A binder for this site has to satisfy two kinds of chemistry at once. Greasy side chains and an exposed strand edge lie close to a cluster of acidic residues and an arginine. Oily groups must cover the first without burying the charges of the second unpaired.

The target is an Lrp/AsnC family transcriptional regulator from Ruegeria lucacuaerulensis, one of a family of proteins that control genes in bacteria and archaea. The binder is a 64-residue minibinder. Structures and binding effects alike are computed estimates here, and only experiments could confirm them.

Target sequence: MSDPDSIDKRILAELRRDGRLAISDLAEIVGLSPTPCARRVRKLEQAGIIRGYHADISPENLGKQICVLISVKLAKHNPDGHAVFQQTVKQSSEVSECLMVTGAADYILKAWFPDIEDLRLFITTTVQNLPEVAETSTMLVVGQTDTGFEMM

Starting binder sequence: ESLALRKLKAFLDKFEFEYEQHIDENGYPIIVGVPEKYRETGWRFVFRLEGLSDNAPINIEILR

Modelled complex:
Amino acid sequence: MSDPDSIDKRILAELRRDGRLAISDLAEIVGLSPTPCARRVRKLEQAGIIRGYHADISPENLGKQICVLISVKLAKHNPDGHAVFQQTVKQSSEVSECLMVTGAADYILKAWFPDIEDLRLFITTTVQNLPEVAETSTMLVVGQTDTGFEMM
Amino acid sequence: ESLALRKLKAFLDKFEFEYEQHIDENGYPIIVGVPEKYRETGWRFVFRLEGLSDNAPINIEILR
């Protein structure tokens, strides 16, 4: 399957709204019998268009009520320094997003903590302790707005 | 008080900070503190508002 057709796009939209839909229900919504619907879903998964199914979990409701954005500037802009930093972030369960950016910083991290001491430890021991990190700047997140972002 | 400062104070109260409010050379609020339960760690947090507007950024600095 090279590109999603109109039926595939409807499948994606319905699964994005409710990833727990049974194949029989999904098939009915999109106008297919179950077997061809299941085949289309499998092809979307194998193509990497559907990368997986995950619960949308609230960090706040699990007690991680401190959210910050951390700007990180690396000391040197070489491939080794970036690789070490990225590996550290990949191993850090506190970080929900890591964006490489242009401008004064090299990375923006979004991170969650249950306690301010956990934030302090993360900044001082995990991030600032890396020789590859020149500077950090931390901004407190005080609110979030759900969006209507549409991929399709 | 701006909305940003009120939200910061609500955050500080929720996490039981002992804090003092100051004003920097630009007239912007600075709050220095630490949660009571971490008083003995030797670390302090500096919350710096980058303006007087209701949506002023709140930056966190960590000092020994």

In the starting model, the binder's first helix lays F11 and F15 over the target's I66, and F11 also reaches L140. The binder's last strand pairs through its backbone with the target strand at T138 and L140. Binder residues F17, P35 and F45 cover the target's I116, while a loop carrying K37, Y38 and W43 faces D115, E117, R120 and T124. This design is the first baseline.

## Step 1: Three aromatic positions

What happens when F to Y at position 15, F to Y at position 17 and Y to M at position 38 are made together? In the baseline, F15 touches the target's I66 and F17 touches I116. Y38, in the loop, hydrogen-bonds to D115 and also rests against E117.

Result: The trio is predicted to be harmful, so the baseline stays. Y15 now touches Q65 instead of I66, and M38 touches I116 and E117 but loses D115. Y17 keeps I116 and adds a hydrogen bond to its backbone. A likely reason is that the losses at 15 and 38 outweigh that gain, since M cannot replace the hydrogen bond Y38 made, but the three effects can't be separated.

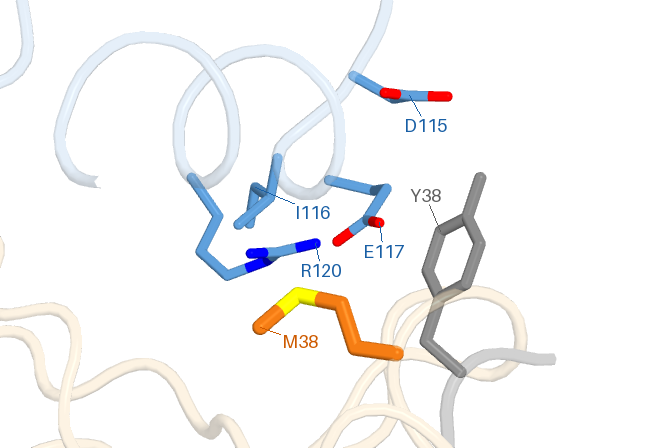
Y to M at position 38, with the old side chain in gray, the new one in orange and the target's D115, I116, E117 and R120 in blue. Each close-up shows one of several predicted models, with close polar atoms joined by dashes; the text follows the consensus of the predictions, so the two can differ.

## Step 2: A hydroxyl on strand 3

Does one added hydroxyl matter at F to Y, position 45? F45 sits on the binder's third strand, against the target's I116 and R120.

Result: This mutation comes out ahead in the prediction, and Y45 joins the baseline. The ring still covers I116 and R120, and the side chain gains a hydrogen bond to the backbone of I116. Y probably suits this spot because it is greasy enough for I116 yet polar at its tip.

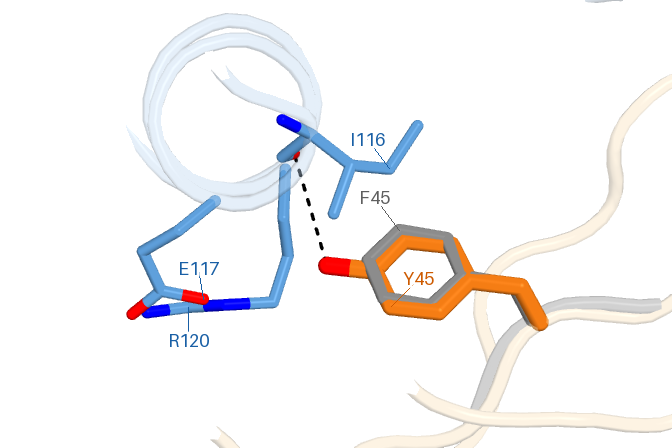
F to Y at position 45, beside the target's I116, E117 and R120.

## Step 3: The first residue

Can the chain's first residue influence binding? The mutation is E to M at position 1, where E1 has no steady contact with the target.

Result: The change is predicted to be harmless, with no clear gain or loss, and the baseline is kept. M1 has no steady contact either, which fits the flat outcome.

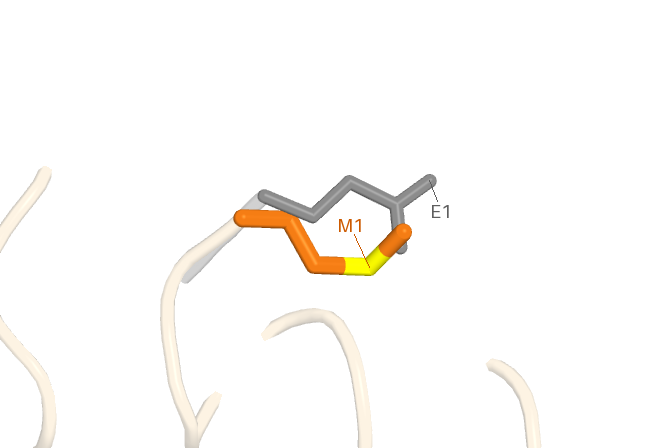
E to M at position 1, with no target residue close enough to be drawn.

## Step 4: A strand residue away from the target

What does H to F do at position 22? H22 is on the binder's first strand but makes no steady contact with the target.

Result: Tolerated, according to the prediction: the design ranks about level with the baseline, which does not change. F22 doesn't reach the target, so the swap from a polar ring to a greasy one leaves the interface without a new contact.

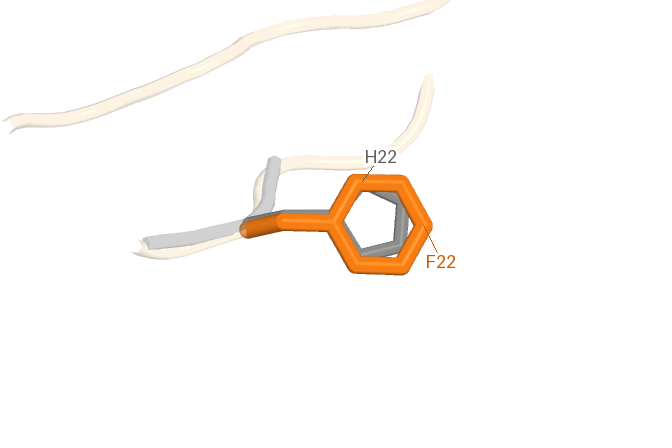
H to F at position 22, with no target residue close enough to be drawn.

## Step 5: A larger side chain on the pairing strand

Would a bigger greasy group serve better at position 58, where the mutation is I to F? I58 lies on the binder's last strand. It touches the target's L140 and pairs with it backbone to backbone.

Result: I to F is predicted to be damaging, and I58 stays in the baseline. F58 still touches L140 and reaches V142 as well, but the backbone pairing with L140 is gone, and nearby P57 loses M139. N59 picks up a hydrogen bond to S137. The extra bulk may be disturbing the strand pairing, at a cost that the new contacts don't repay.

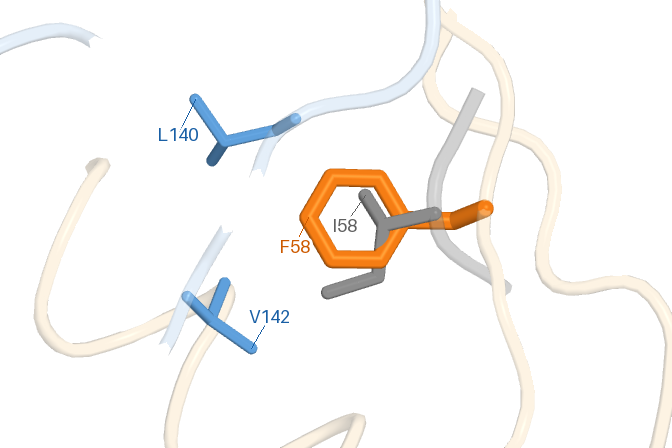
I to F at position 58, near the target's L140 and V142.

## Step 6: An acid and a large ring

How does the interface respond to F to D at position 17 combined with I to Y at position 60? F17 covers the target's I116. I60 touches T138 and L140, and its backbone pairs with T138.

Result: The pair falls far behind in the prediction, and the baseline stands. The model no longer settles on a reliable way of docking, so there are no new contacts to interpret. D17 puts a negative charge where a greasy ring met I116, which may be part of the problem, but the share owed to Y60 is unknown.

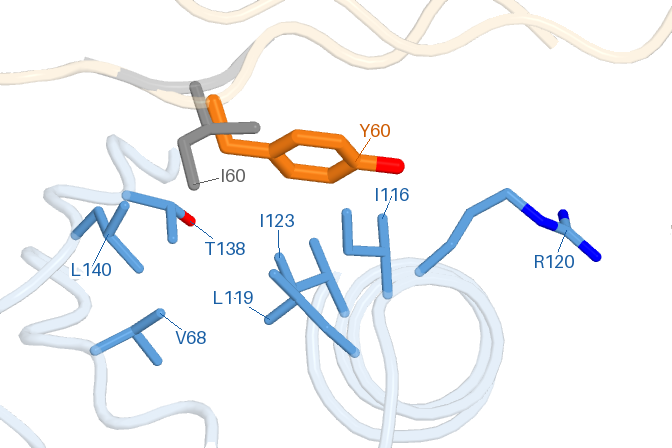
I to Y at position 60, with the target's V68, I116, L119, R120, I123, T138 and L140.

## Step 7: The chain start and the last strand

What if E to M at position 1 returns, now alongside N to Y at position 59? E1 touches nothing steadily. N59, on the last strand, only grazes the target's S137, T138 and M139.

Result: Together they are predicted to be advantageous, and both enter the baseline. Y59 settles against M139, while M1 still makes no steady contact. Because E to M was neutral alone, the gain more likely comes from Y59, whose large ring can cover greasy M139 better than the small, polar N.

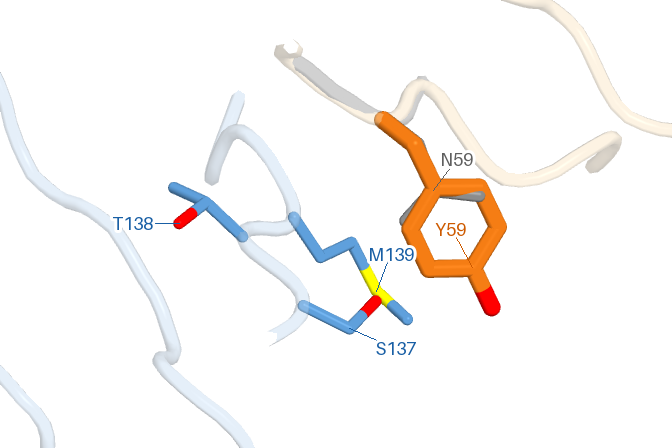
N to Y at position 59, next to the target's S137, T138 and M139.

## Step 8: Helix and loop together

Can the helix take L to F at position 8 while the loop takes Y to Q at position 38? L8 only brushes the target's L140. Y38 hydrogen-bonds to D115 and touches D115, I116 and E117.

Result: This combination is predicted to be strongly harmful, and neither mutation is kept. F8 makes fuller contact with L140, but I58 loses its side-chain contact there and P57 loses M139. Q38 keeps only E117. Y45 gains a hydrogen bond to R120, and F47 gains contact with I116. One possible reading is that the larger F8 crowds I58 away from L140, though the damage can't be divided between the two mutations.

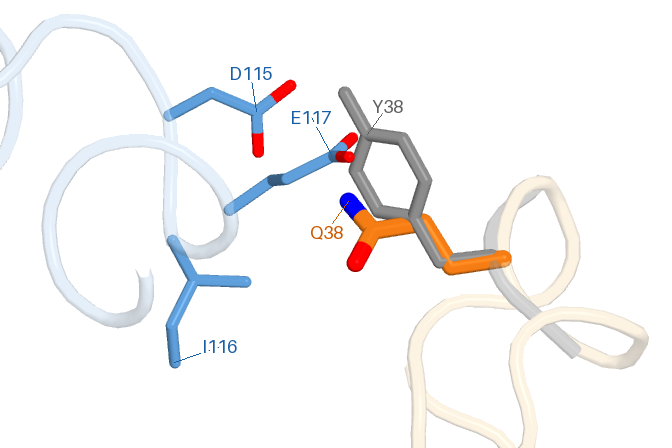
Y to Q at position 38, facing the target's D115, I116 and E117.

## Step 9: The loop tryptophan

How much does the large ring at position 43 contribute, if the mutation is W to S? W43 sits in a loop and lies against the target's R120 and T124.

Result: W to S comes out behind in the prediction, so W43 remains. S43 barely meets R120 and misses T124 altogether. Y45 gains a hydrogen bond to E117, while K14 loses its contact with Q65. The simplest explanation is size: S is too small to cover what W covered.

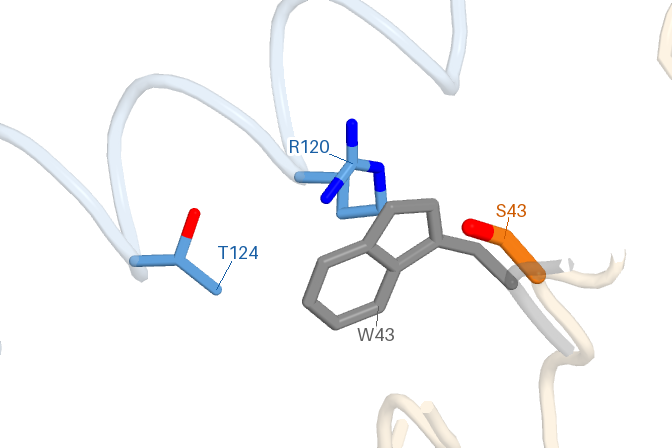
W to S at position 43, beside the target's R120 and T124.

## Step 10: Trimming three greasy residues

Do slimmer greasy side chains suffice when F to I at position 15, I to V at position 58 and I to V at position 62 are combined? F15 touches the target's Q65 and I66. I58 touches L140 and pairs with its backbone, and I62 touches R120 and I123.

Result: The trio is predicted to be badly damaging, and the baseline carries on unchanged. I15 loses I66 and V62 loses I123, whereas V58 keeps both its contact and its pairing. K14 also loses a hydrogen bond to Q65, although Y45 gains one to E117. Smaller side chains probably leave greasy target surface uncovered, but no single mutation can be blamed.

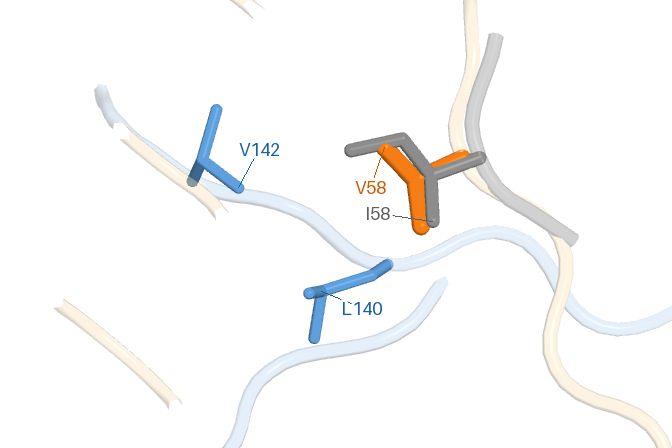
I to V at position 58, near the target's L140 and V142.

## Step 11: Strands 3 and 4

What follows from Y to Q at position 45, Y to M at position 59 and I to V at position 60? Y45 covers the target's I116 and R120, and Y59 covers M139. I60 touches T138 and L140 and pairs with the backbone of T138.

Result: The set lands far behind in the prediction, and all three mutations are dropped. No dependable docked arrangement emerges, so individual contacts can't be compared. Replacing the aromatic Y45 with polar Q45 may weaken the cover over I116, but the other two changes could matter just as much.

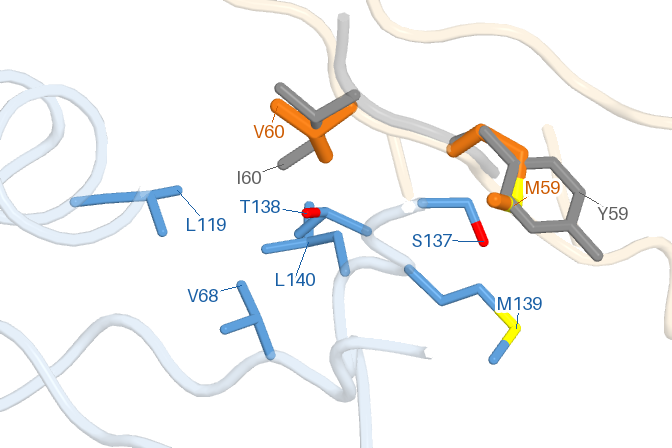
I to V at position 60 and Y to M at position 59, with the target's V68, L119, S137, T138, M139 and L140.

## Step 12: Another ring at position 43

Is W itself needed at position 43, or will another aromatic do? The mutation is W to Y, and W43 again starts out against the target's R120 and T124.

Result: Y is predicted to be tolerated, about equal to W, and the baseline keeps W43. Y43 holds on to R120 but loses T124. Since S43 fared worse, an aromatic ring over R120 may be what matters most here.

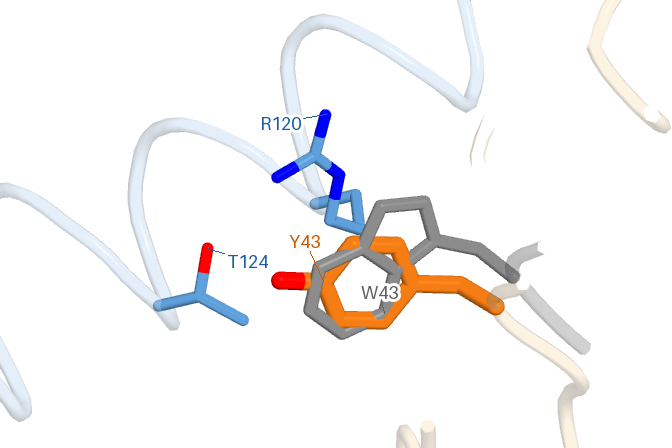
W to Y at position 43, beside the target's R120 and T124.

## Step 13: The ring at position 11

Could a branched greasy side chain stand in for the ring, with F to L at position 11? F11 is on the first helix and bridges the target's I66 and L140.

Result: The smaller residue is predicted to be harmful, and F11 stays. L11 still touches L140 but no longer I66, even as Y45 gains a hydrogen bond to E117. L is probably too small to cover both greasy residues.

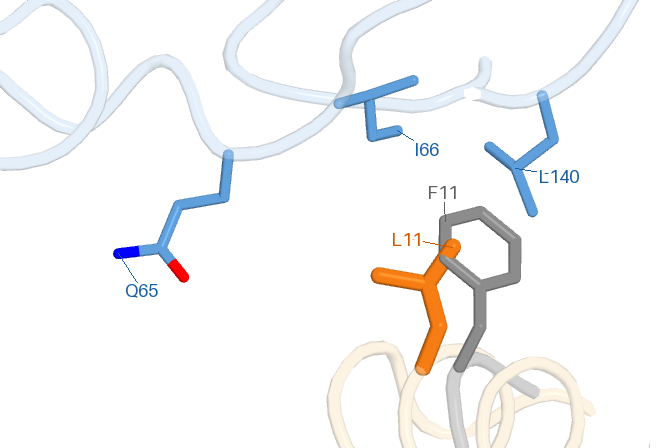
F to L at position 11, with the target's Q65, I66 and L140.

## Step 14: The same swap further along the helix

Does F to L at position 15 behave the same way? F15 lies further along the same helix, touching the target's Q65 and I66.

Result: Here the swap is predicted to be harmless, level with the baseline, which is retained. L15 keeps both Q65 and I66, although neighboring K14 loses its contact and hydrogen bond to Q65. Keeping greasy cover on I66 may be enough at this position.

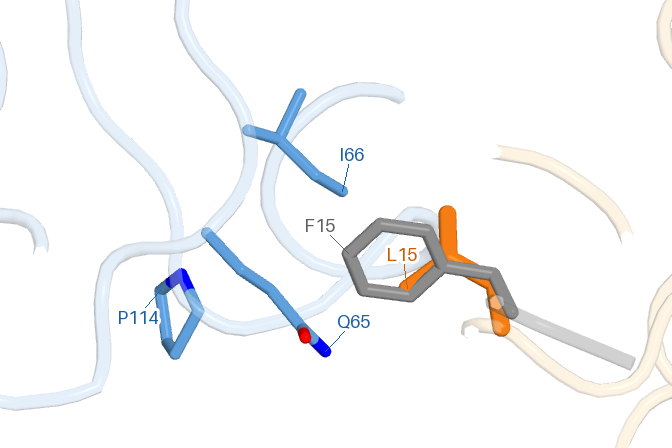
F to L at position 15, near the target's Q65, I66 and P114.

## Step 15: Three positions without contacts

Can residues that don't touch the target still affect binding? H to F at position 22 comes back, joined by T to P at position 41 and L to N at position 52. None of the three old residues has a steady contact with the target.

Result: The trio is predicted to be helpful and becomes part of the baseline. The new residues don't touch the target either, but R39 now forms a salt bridge with D115, touches E117 and hydrogen-bonds to it through its backbone. Y38 loses D115, and K14 loses its contact with Q65. H to F was neutral alone, so P41, N52 or the combination is the likelier source. P41 is in the same loop as R39, and a stiff proline may help hold that loop in place.

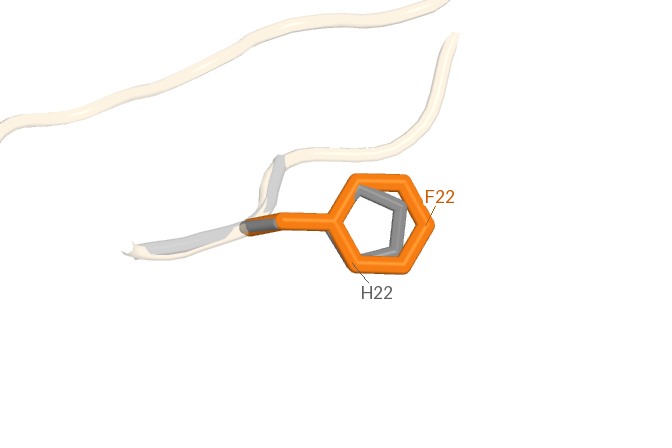
H to F at position 22, with no target residue close enough to be drawn.

## Step 16: Helix, loop and strand

How do K to W at position 7, P to M at position 57 and I to N at position 60 work together? K7 touches the target's V142 and P57 touches M139. I60 touches T138 and L140 while pairing with the backbone of T138.

Result: The three are predicted to be severely damaging, so the baseline holds. The model again finds no trustworthy docked arrangement. N60 places a polar group where a greasy one met L140, a plausible contributor, but W7 and M57 can't be ruled out.

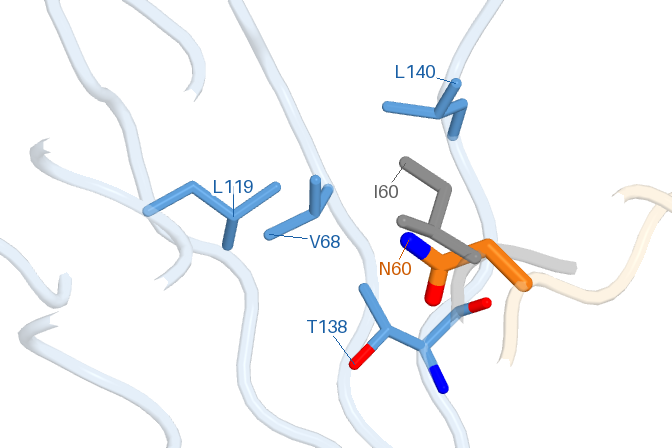
I to N at position 60, with the target's V68, L119, T138 and L140.

## Step 17: Two neighbors of L140

What do L to D at position 8 and I to L at position 58 do as a pair? L8 brushes the target's L140, while I58 touches it firmly and pairs with its backbone.

Result: The pair comes out far behind in the prediction, and the baseline survives intact. Docking is once more unreliable in the model. A negative charge at position 8, next to greasy L140, is a likely handicap, though the contribution of L58 remains open.

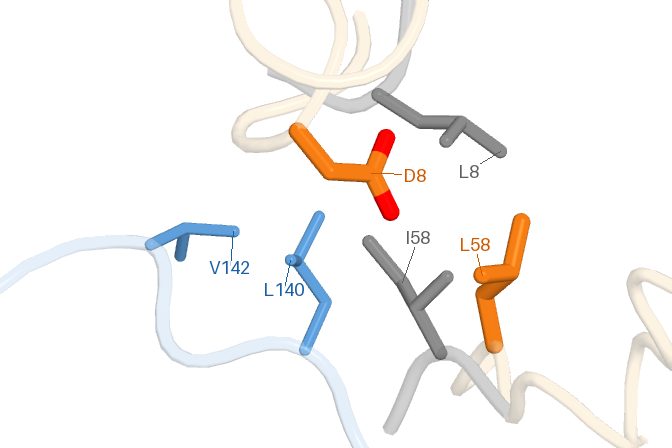
I to L at position 58 and L to D at position 8, near the target's L140 and V142.

## What this target wants from a binder

The overall best is the baseline left by step 15. It carries M1, F22, P41, Y45, N52 and Y59, and it is predicted to be far better than the starting design.

Final binder sequence: MSLALRKLKAFLDKFEFEYEQFIDENGYPIIVGVPEKYREPGWRYVFRLEGNSDNAPIYIEILR

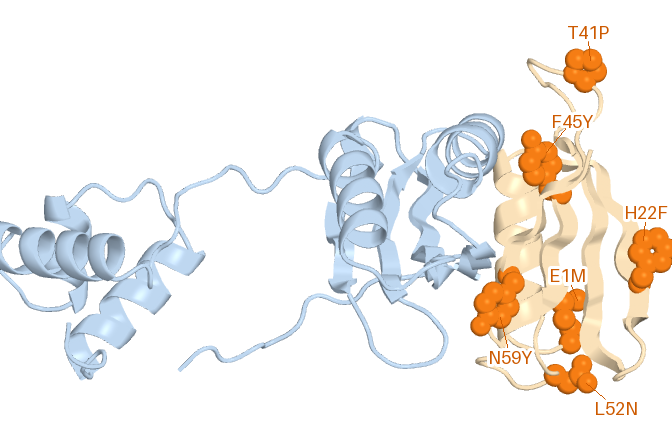
The whole final complex, with the target in pale blue, the binder in pale orange and the side chains that differ from the start as orange spheres.

The predictions favor a greasy face on the first helix. Position 11 wants a ring large enough to span I66 and L140, while position 15 accepts F or L, both of which keep I66 covered. On the last strand, I58 and I60 combine greasy contact with backbone pairing to L140 and T138. I to F at position 58 fared worse alone, and every other change at these two positions came within a losing combination, so keeping I at both is the cautious choice.

Aromatic residues suit several spots around that core. Y45 covers I116 and R120 and can add a hydrogen bond, though its partner varies between models. Position 43 favors W or Y over R120, and Y59 appears to help by covering M139.

The charged patch favors matching charges. In the final model, R39 forms salt bridges with D115, E117 and D118, and E40 forms one with R120. Loop residues that never touch the target may still matter if they help place such groups, although the step that brought R39 in changed three positions at once.

What the predictions advise against is a small residue such as S at position 43 and extra bulk at position 58. Acids facing I116 or L140, at positions 17 and 8, are also best avoided, with less certainty because each was tried only alongside another mutation.